Scientist: What is the target, and where does the binder sit?

Colleague: It is a general stress protein from Pseudomonadota with an FMN-binding split barrel domain. The site spans helices, strands and loops. All structures and binding changes here are computed, not measured.

Scientist: The target sequence is: MSTTNASAQAAALADKIRTMRFAMFTTVDAHGHLISHPMTNQDTDEQGGLWFYTSIHTPLWQNIVLQPEVNVSFAQPDDSLYVSISGTAERVVDRERIRALWNPMVQAWFPHGPDDEHVVLVRVAPHSAEYWDSNDSKMVRLFQMAKAAVTGSTPDVDPGEHGTIKLEEGQSGRV

The starting 64-residue minibinder is: SLDPDEELFELYGVSRKEVIDKLRKLAKSDDPEDKEAYAVVVEYFEMYLGPDNPLLKEIKKLAQ

Here is the predicted structure of the unmutated complex.
């Protein structure tokens, strides 16, 4: 097995969500309640990271500052496709990256451009994911990414991905 | 409290006019990426404001 399961699992995740425009982004507020807000996924990177723009003033961003563990879920009922991703959110301050993901939809929300002080670019580093896809005629469960899985005991031979997918963590250390 | 569309604009630090002007440009564009951007924003407004909201109706008219 020459391919890392993390990279293949990130690509599989990206394929499942590629056409799903909106996610429910769930954060923990100052009272410890789970609060969800619709967000537009701007990109899914090679490590399975999910990218979002928001405003510095939103409750979503304020909640991330207090507690960065989040859940991002997608639903496409017409295809019976549902995805749940747990991960850690962090602000990306790299101006090159902020400009690289900029597009006309984002420009409509931030008419003053990518240097607008209200702009916050957030990356969610996934550490587990699950999806349900009726087109596969079965439920597929994704589990938490084990960073040491390079030598892991899970022989996830991928002639047809179904069952557990491990994603890389976007933080230090292992779960 | 504020009506929902004014609250949304305040959170993003933008004016209604600026957003409408940008959406009008997207709606009139022949660029497929701009057309998609317009559609995404309209869908977001519909979810946030509801199907009967006057601002949403104004936005949808931009595409003619």
């Amino acid at each position: 097995m020459s391919t890392t399961n993390a990279s293949a699992q990130a690509a599989a995740l990206a394929d499942k969500i590629r056409t799903m425009r909106f996610a429910m982004f769930t954060t923990v507020d100052a009272h410890g309640h789970l609060i969800s807000h619709p967000m537009t996924n701007q990109d899914t990177d090679e490590q399975g990271g999910l990218w979002f723009y928001t405003s510095i003033h939103t409750p979503l961003w304020q909640n991330i500052v207090l507690q960065p563990e989040v859940n991002v879920s997608f639903a496409q009922p017409d295809d019976s496709l549902y995805v749940s991703i747990s991960g850690t959110a962090e602000r990306v301050v790299d101006r090159e990256r902020i400009r690289a993901l900029w597009n006309p939809m984002v420009q409509a929300w931030f008419p003053h451009g990518p240097d607008d002080e209200h702009v916050v670019l957030v990356r969610v580093a996934p550490h587990s994911a699950e999806y349900w896809d009726s087109n596969d005629s079965k439920m597929v469960r994704l589990f938490q990414m084990a960073k040491a899985a390079v030598t892991g005991s899970t022989p996830d031979v991928d002639p047809g991905e179904h069952g557990t997918i491990k994603l890389e963590e976007g933080q230090s250390g292992r779960v | 409290s504020l009506d929902p569309d004014e609250e949304l604009f305040e959170l993003y630090g933008v004016s209604r006019k600026e957003v409408i002007d940008k959406l009008r440009k997207l709606a009139k564009s022949d660029d497929p990426e701009d057309k998609e951007a317009y559609a995404v924003v309209v869908e977001y407004f519909e979810m946030y404001l509801g199907p009967d909201n006057p601002l949403l109706k104004e936005i949808k008219k931009l595409a003619q």

The first round pairs L11Q with V19F. Binder Leu11 makes a backbone hydrogen bond to target Ser55, and binder Val19 grazes target Ala108. Is the pair tolerated without loss of affinity?

Colleague: Yes, predicted affinity even improves, so both stay. Gln11 rests against target Pro59, Phe19 against target Ala108 and Trp109, and binder Tyr48 reaches target Pro38. The phenyl ring may add hydrophobic burial, though neither mutation is tested alone.

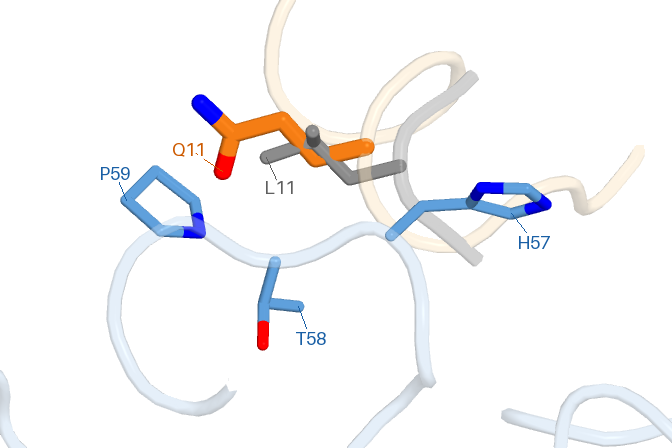
L11Q, old side chain gray and new orange, with target His57, Thr58 and Pro59 in blue. Dashes in these pictures mark polar contacts in a single prediction; the text follows the consensus of the predictions, so the two can differ.

Scientist: Binder Ala37 lies against target Pro104 and Met105. Does A37D enhance binding?

Colleague: No, predicted binding is greatly diminished, with no reliable placement of the binder. This nonpolar patch probably cannot accommodate a buried charge.

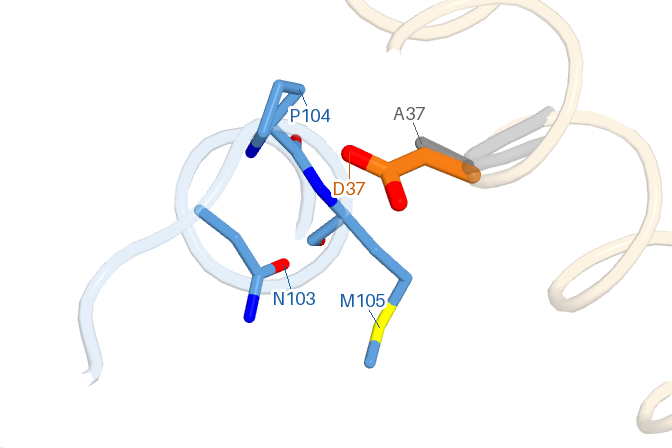
A37D overlaid on the earlier pose, with target Asn103, Pro104 and Met105.

Scientist: Next come E18D, F19P and E43L. Glu18 skims target Pro111 and His112, Phe19 contacts target Ala108 and Trp109, and Glu43 meets target Phe22 while forming a salt bridge with target Arg21. Do they weaken the interaction?

Colleague: Yes, the modelled interaction weakens severely, leaving no dependable pose. Proline may disrupt the second helix, and leucine cannot form the salt bridge, but their effects are entangled.

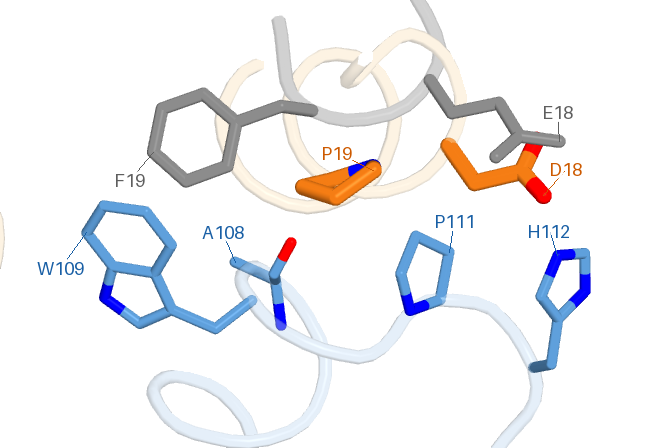
F19P and E18D overlaid on the earlier pose, with target Ala108, Trp109, Pro111 and His112.

Scientist: Binder Lys22 touches target Ala108. Would you expect K22N to bind less well than the best design so far?

Colleague: No, better binding is expected, and it is kept. Asn22 still touches that alanine, while binder Tyr48 leaves target Pro38. The contacts don't explain the gain.

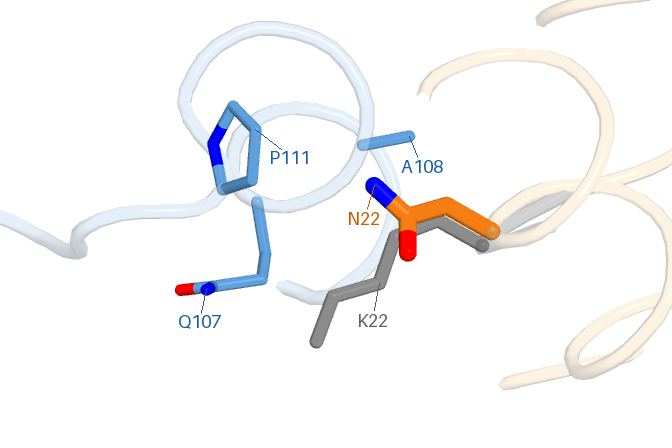
K22N with target Gln107, Ala108 and Pro111.

Scientist: Binder Tyr12 nestles among target Thr54, Ser55, Thr58, Trp109 and Phe110. Is Y12Q tolerated?

Colleague: No, predicted affinity drops. Gln12 retains only the tryptophan, and binder Gln11 loses target Ser55 and Thr58, although binder Tyr48 regains target Pro38. The tyrosine apparently bridges two stretches of the target.

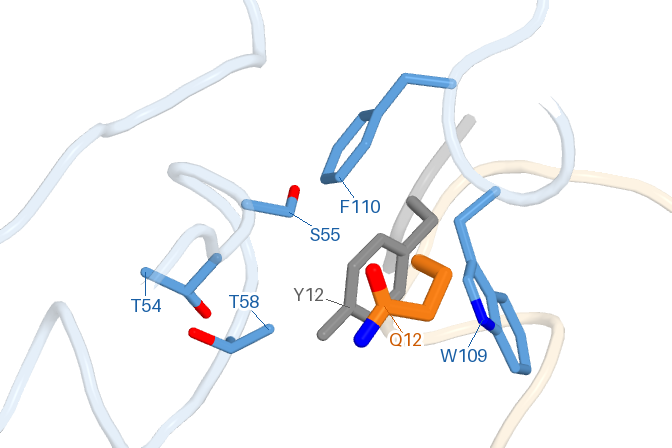
Y12Q with target Thr54, Ser55, Thr58, Trp109 and Phe110.

Scientist: Binder Glu43 engages target Arg21 and Phe22. Is binding enhanced by E43F?

Colleague: No, it is predicted to fall sharply. Phe43 touches target Phe22, but binder Tyr44 no longer does, and the salt bridge disappears. An aromatic contact seems a poor substitute for the charge pair.

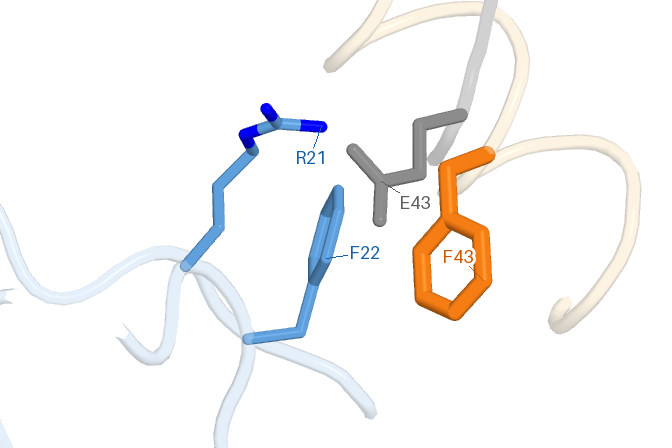
E43F with target Arg21 and Phe22.

Scientist: Binder Phe9 and Phe45 both contact target Trp109. Do F9K and F45H, with E43L at the salt bridge, weaken the interaction?

Colleague: Yes, greatly, in the prediction. Lys9 has no stable contact, His45 keeps the tryptophan, and Leu43 keeps only target Phe22. Other contacts shift too, but losing both the charge pair and hydrophobic cover is a plausible cause.

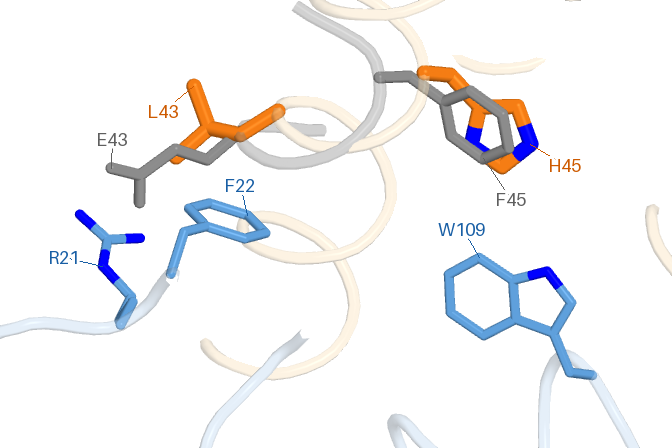
E43L and F45H with target Arg21, Phe22 and Trp109.

Scientist: Y12L replaces the tyrosine spanning target Thr54, Ser55, Thr58, Trp109 and Phe110. Would you anticipate weaker binding?

Colleague: Yes, much weaker binding is expected. Leu12 holds the aromatic partners but loses the polar ones, suggesting that hydrophobicity cannot replace tyrosine's reach and polar tip.

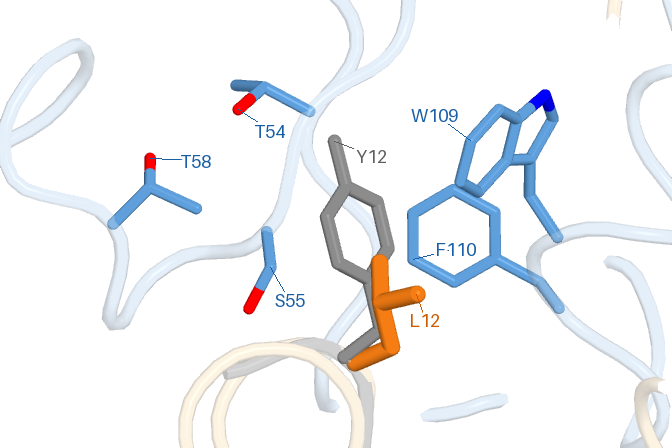
Y12L with target Thr54, Ser55, Thr58, Trp109 and Phe110.

Scientist: Y12N changes that same tyrosine, alongside F9M and Y44E. Phe9 touches target Trp109, and Tyr44 lies against target Phe22, Pro38 and Trp109. Is this tolerated?

Colleague: No, predicted affinity falls steeply, and the binder's position becomes uncertain. Stripping these rings probably dismantles the packing around the tryptophan.

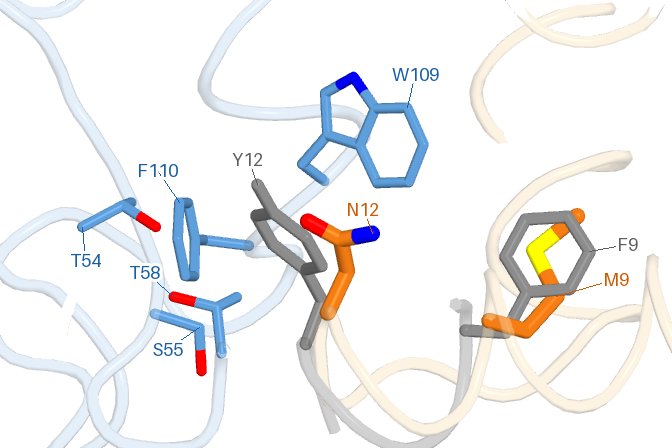
Y12N and F9M overlaid on the earlier pose, with target Ser55, Trp109 and Phe110.

Scientist: Now F45I, Y48R and L56A. Phe45 contacts target Trp109, Tyr48 only brushes target Pro38, and Leu56, in the binder's fourth helix, has no consistent target partner. Is binding enhanced?

Colleague: Yes, predicted binding improves, and all three carry forward. Ile45 keeps the tryptophan and Arg48 settles against the proline, perhaps using its long aliphatic stem. Binder Glu18 gains a hydrogen bond to target His112, while binder Tyr12 loses target Thr54. No single mutation can take the credit.

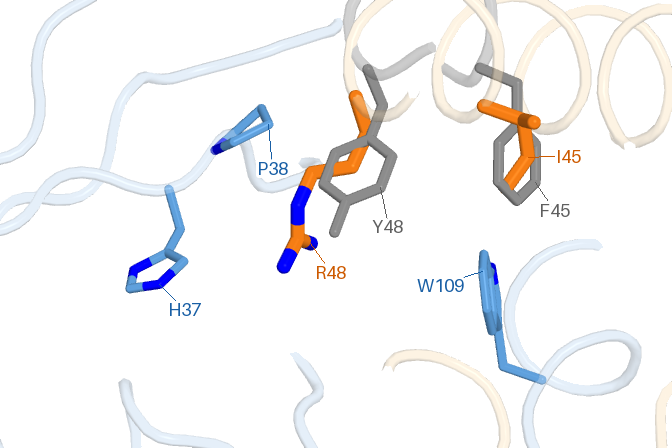
F45I and Y48R with target His37, Pro38 and Trp109.

Scientist: Binder Tyr12 now contacts target Ser55, Thr58, Trp109 and Phe110. Does Y12Q weaken the interaction in this background?

Colleague: Yes, the computed interaction weakens. Gln12 again keeps only the tryptophan, and binder Gln11 loses target Thr58. Polarity without the ring seems insufficient.

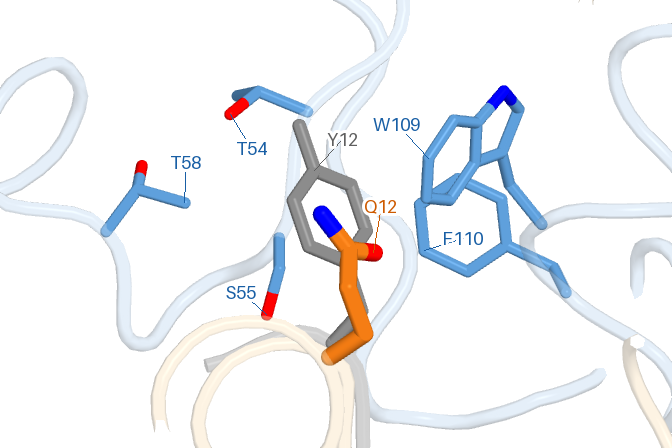
Y12Q with target Thr54, Ser55, Thr58, Trp109 and Phe110.

Scientist: Binder Met47 lies across target Phe22 and Pro38. Should M47Y bind less well than the best design so far?

Colleague: Yes, weaker binding is expected. Tyr47 keeps only the phenylalanine, and binder Glu18 loses its hydrogen bond. Flexible methionine may follow this surface better than a rigid ring.

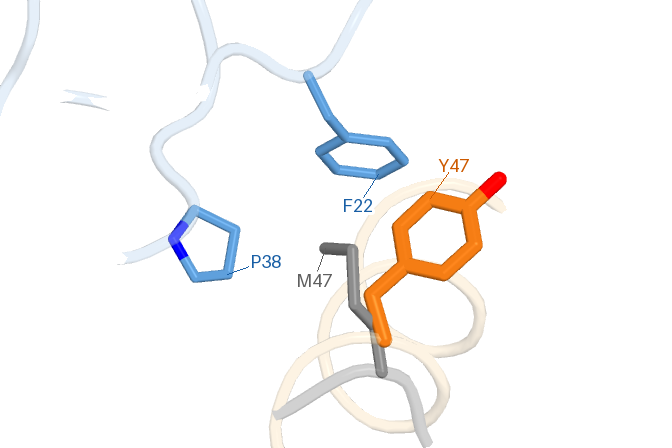
M47Y with target Phe22 and Pro38.

Scientist: Consider Q11K, V14L and Y44L. Gln11 engages target Ser55 and Thr58, Val14 touches target Pro111, and Tyr44 meets target Phe22, Pro38 and Trp109. Is affinity preserved?

Colleague: No, a large loss is predicted, with no trustworthy bound arrangement. Leucine may be too short to replace Tyr44, though the other mutations could contribute.

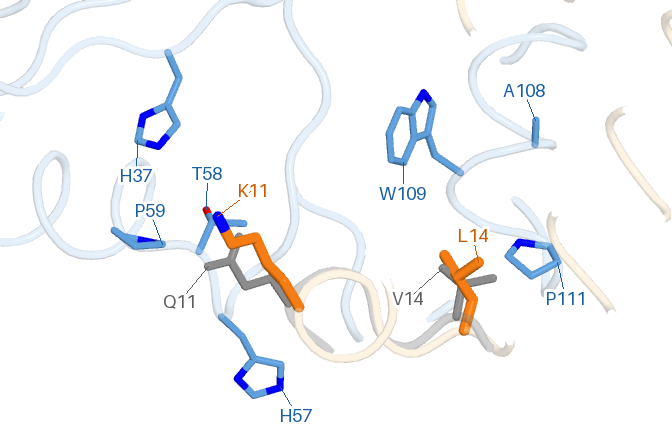
Q11K and V14L overlaid on the earlier pose, with target Thr58, Pro59 and Pro111.

Scientist: Binder Val14 and Glu18 both touch target Pro111, and the glutamate hydrogen-bonds to target His112. Do V14T and E18K enhance binding?

Colleague: No, predicted binding is essentially unaltered, so they aren't adopted. Thr14 keeps the proline, while Lys18 only grazes it and loses the hydrogen bond. New contacts elsewhere may compensate, including a hydrogen bond from binder Tyr44 to the backbone of target Pro38.

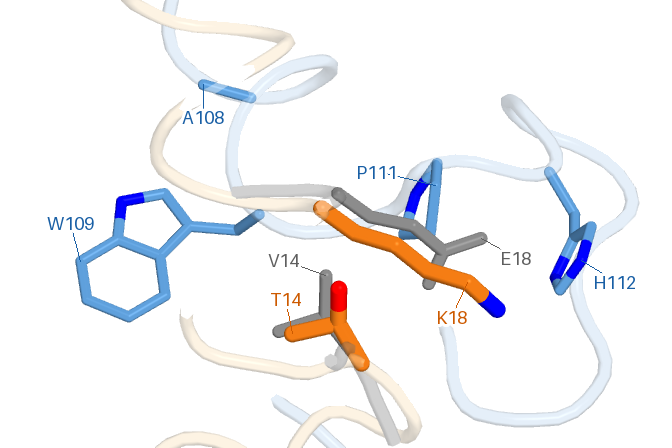
V14T and E18K with target Ala108, Trp109, Pro111 and His112.

Scientist: In the best design so far, Phe9 has no lasting target contact. Does F9L weaken the interaction?

Colleague: No, the modelled interaction tightens, and the mutation stays. Leu9 just brushes target Trp109, and binder Tyr12 regains target Thr54. The smaller side chain may let the first helix seat better.

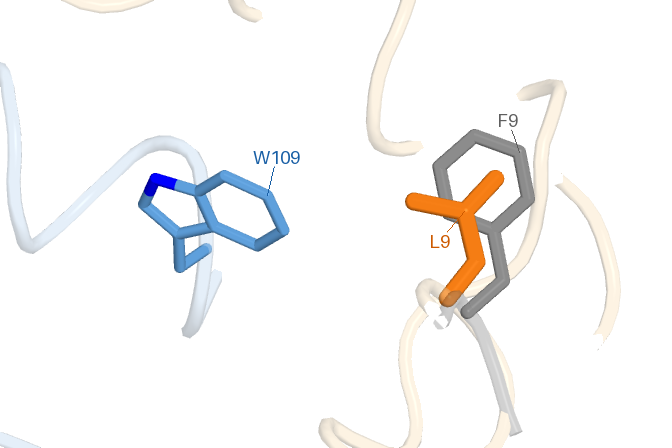
F9L with target Trp109.

Scientist: Binder Leu8 and Ile45 contact target Trp109, and binder Glu33 contacts target Pro104. Would you anticipate weaker binding from L8I, E33R and I45V together?

Colleague: Yes, that is the prediction. Ile8 and Val45 keep the tryptophan, joined by binder Val41, but Arg33 has no stable partner. The lost proline contact or a poorer fit around the tryptophan could be responsible.

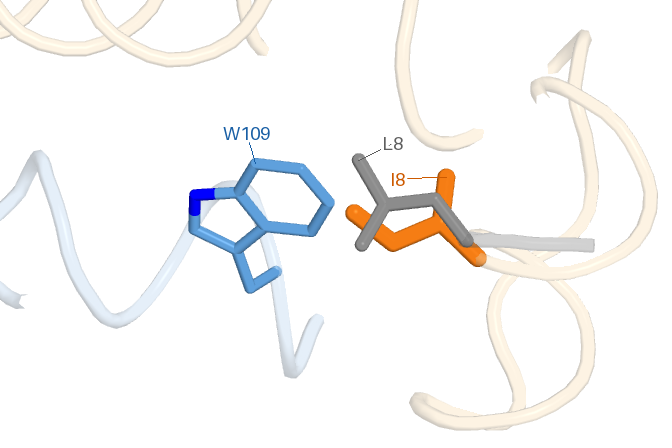
L8I with target Trp109.

Scientist: Are G13R, E18Y and L26V tolerated together? Gly13 skims target His118, Glu18 touches target Pro111, and Leu26 meets target Pro104.

Colleague: No, predicted affinity drops heavily, and no convincing pose emerges. The binder's loop may need glycine's flexibility, and valine suits helices less than leucine, but the causes can't be separated.

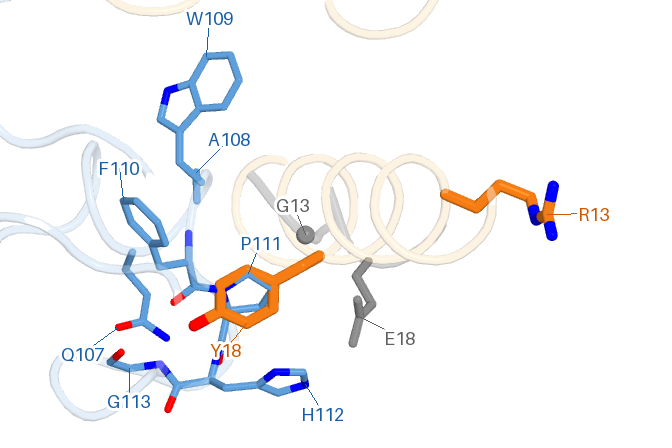
E18Y and G13R overlaid on the earlier pose, with target Phe110, Pro111 and His112.

Scientist: Which design is best overall?

Colleague: The one carrying F9L, L11Q, V19F, K22N, F45I, Y48R and L56A, predicted to bind far better than the start, with a confidently modelled interface. Its sequence is: SLDPDEELLEQYGVSRKEFIDNLRKLAKSDDPEDKEAYAVVVEYIEMRLGPDNPLAKEIKKLAQ

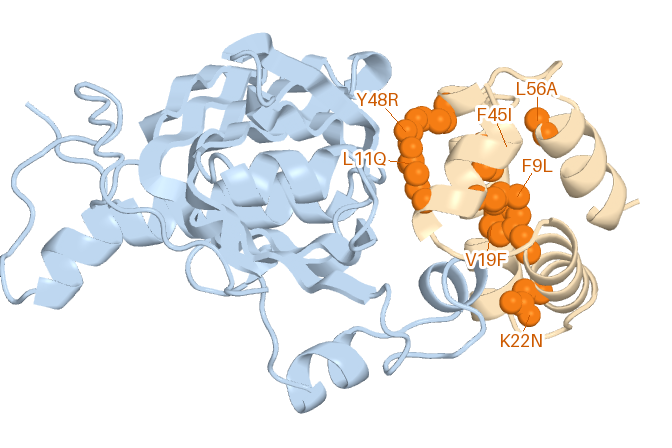
The final complex, target pale blue and binder pale orange, with side chains that differ from the start as orange spheres.

Scientist: What does this target want from a binder?

Colleague: The predictions favor a hydrophobic collar around target Trp109, supplied by binder Leu8, Tyr12, Phe19, Tyr44 and Ile45. Tyrosine at binder position 12 beats both glutamine and leucine. Tyr44 also looks important, though it changes only alongside other residues. Binder positions 9 and 45 need no ring, and 22 favors asparagine over lysine.

Along the binder's third helix, the predictions favor small, nonpolar Ala37 against target Pro104 and Met105, acidic Glu43 opposite target Arg21, and flexible Met47 over target Phe22 and Pro38. They argue against aspartate at binder position 37, a hydrophobic residue at 43, tyrosine at 47 and, less directly, proline within the second helix.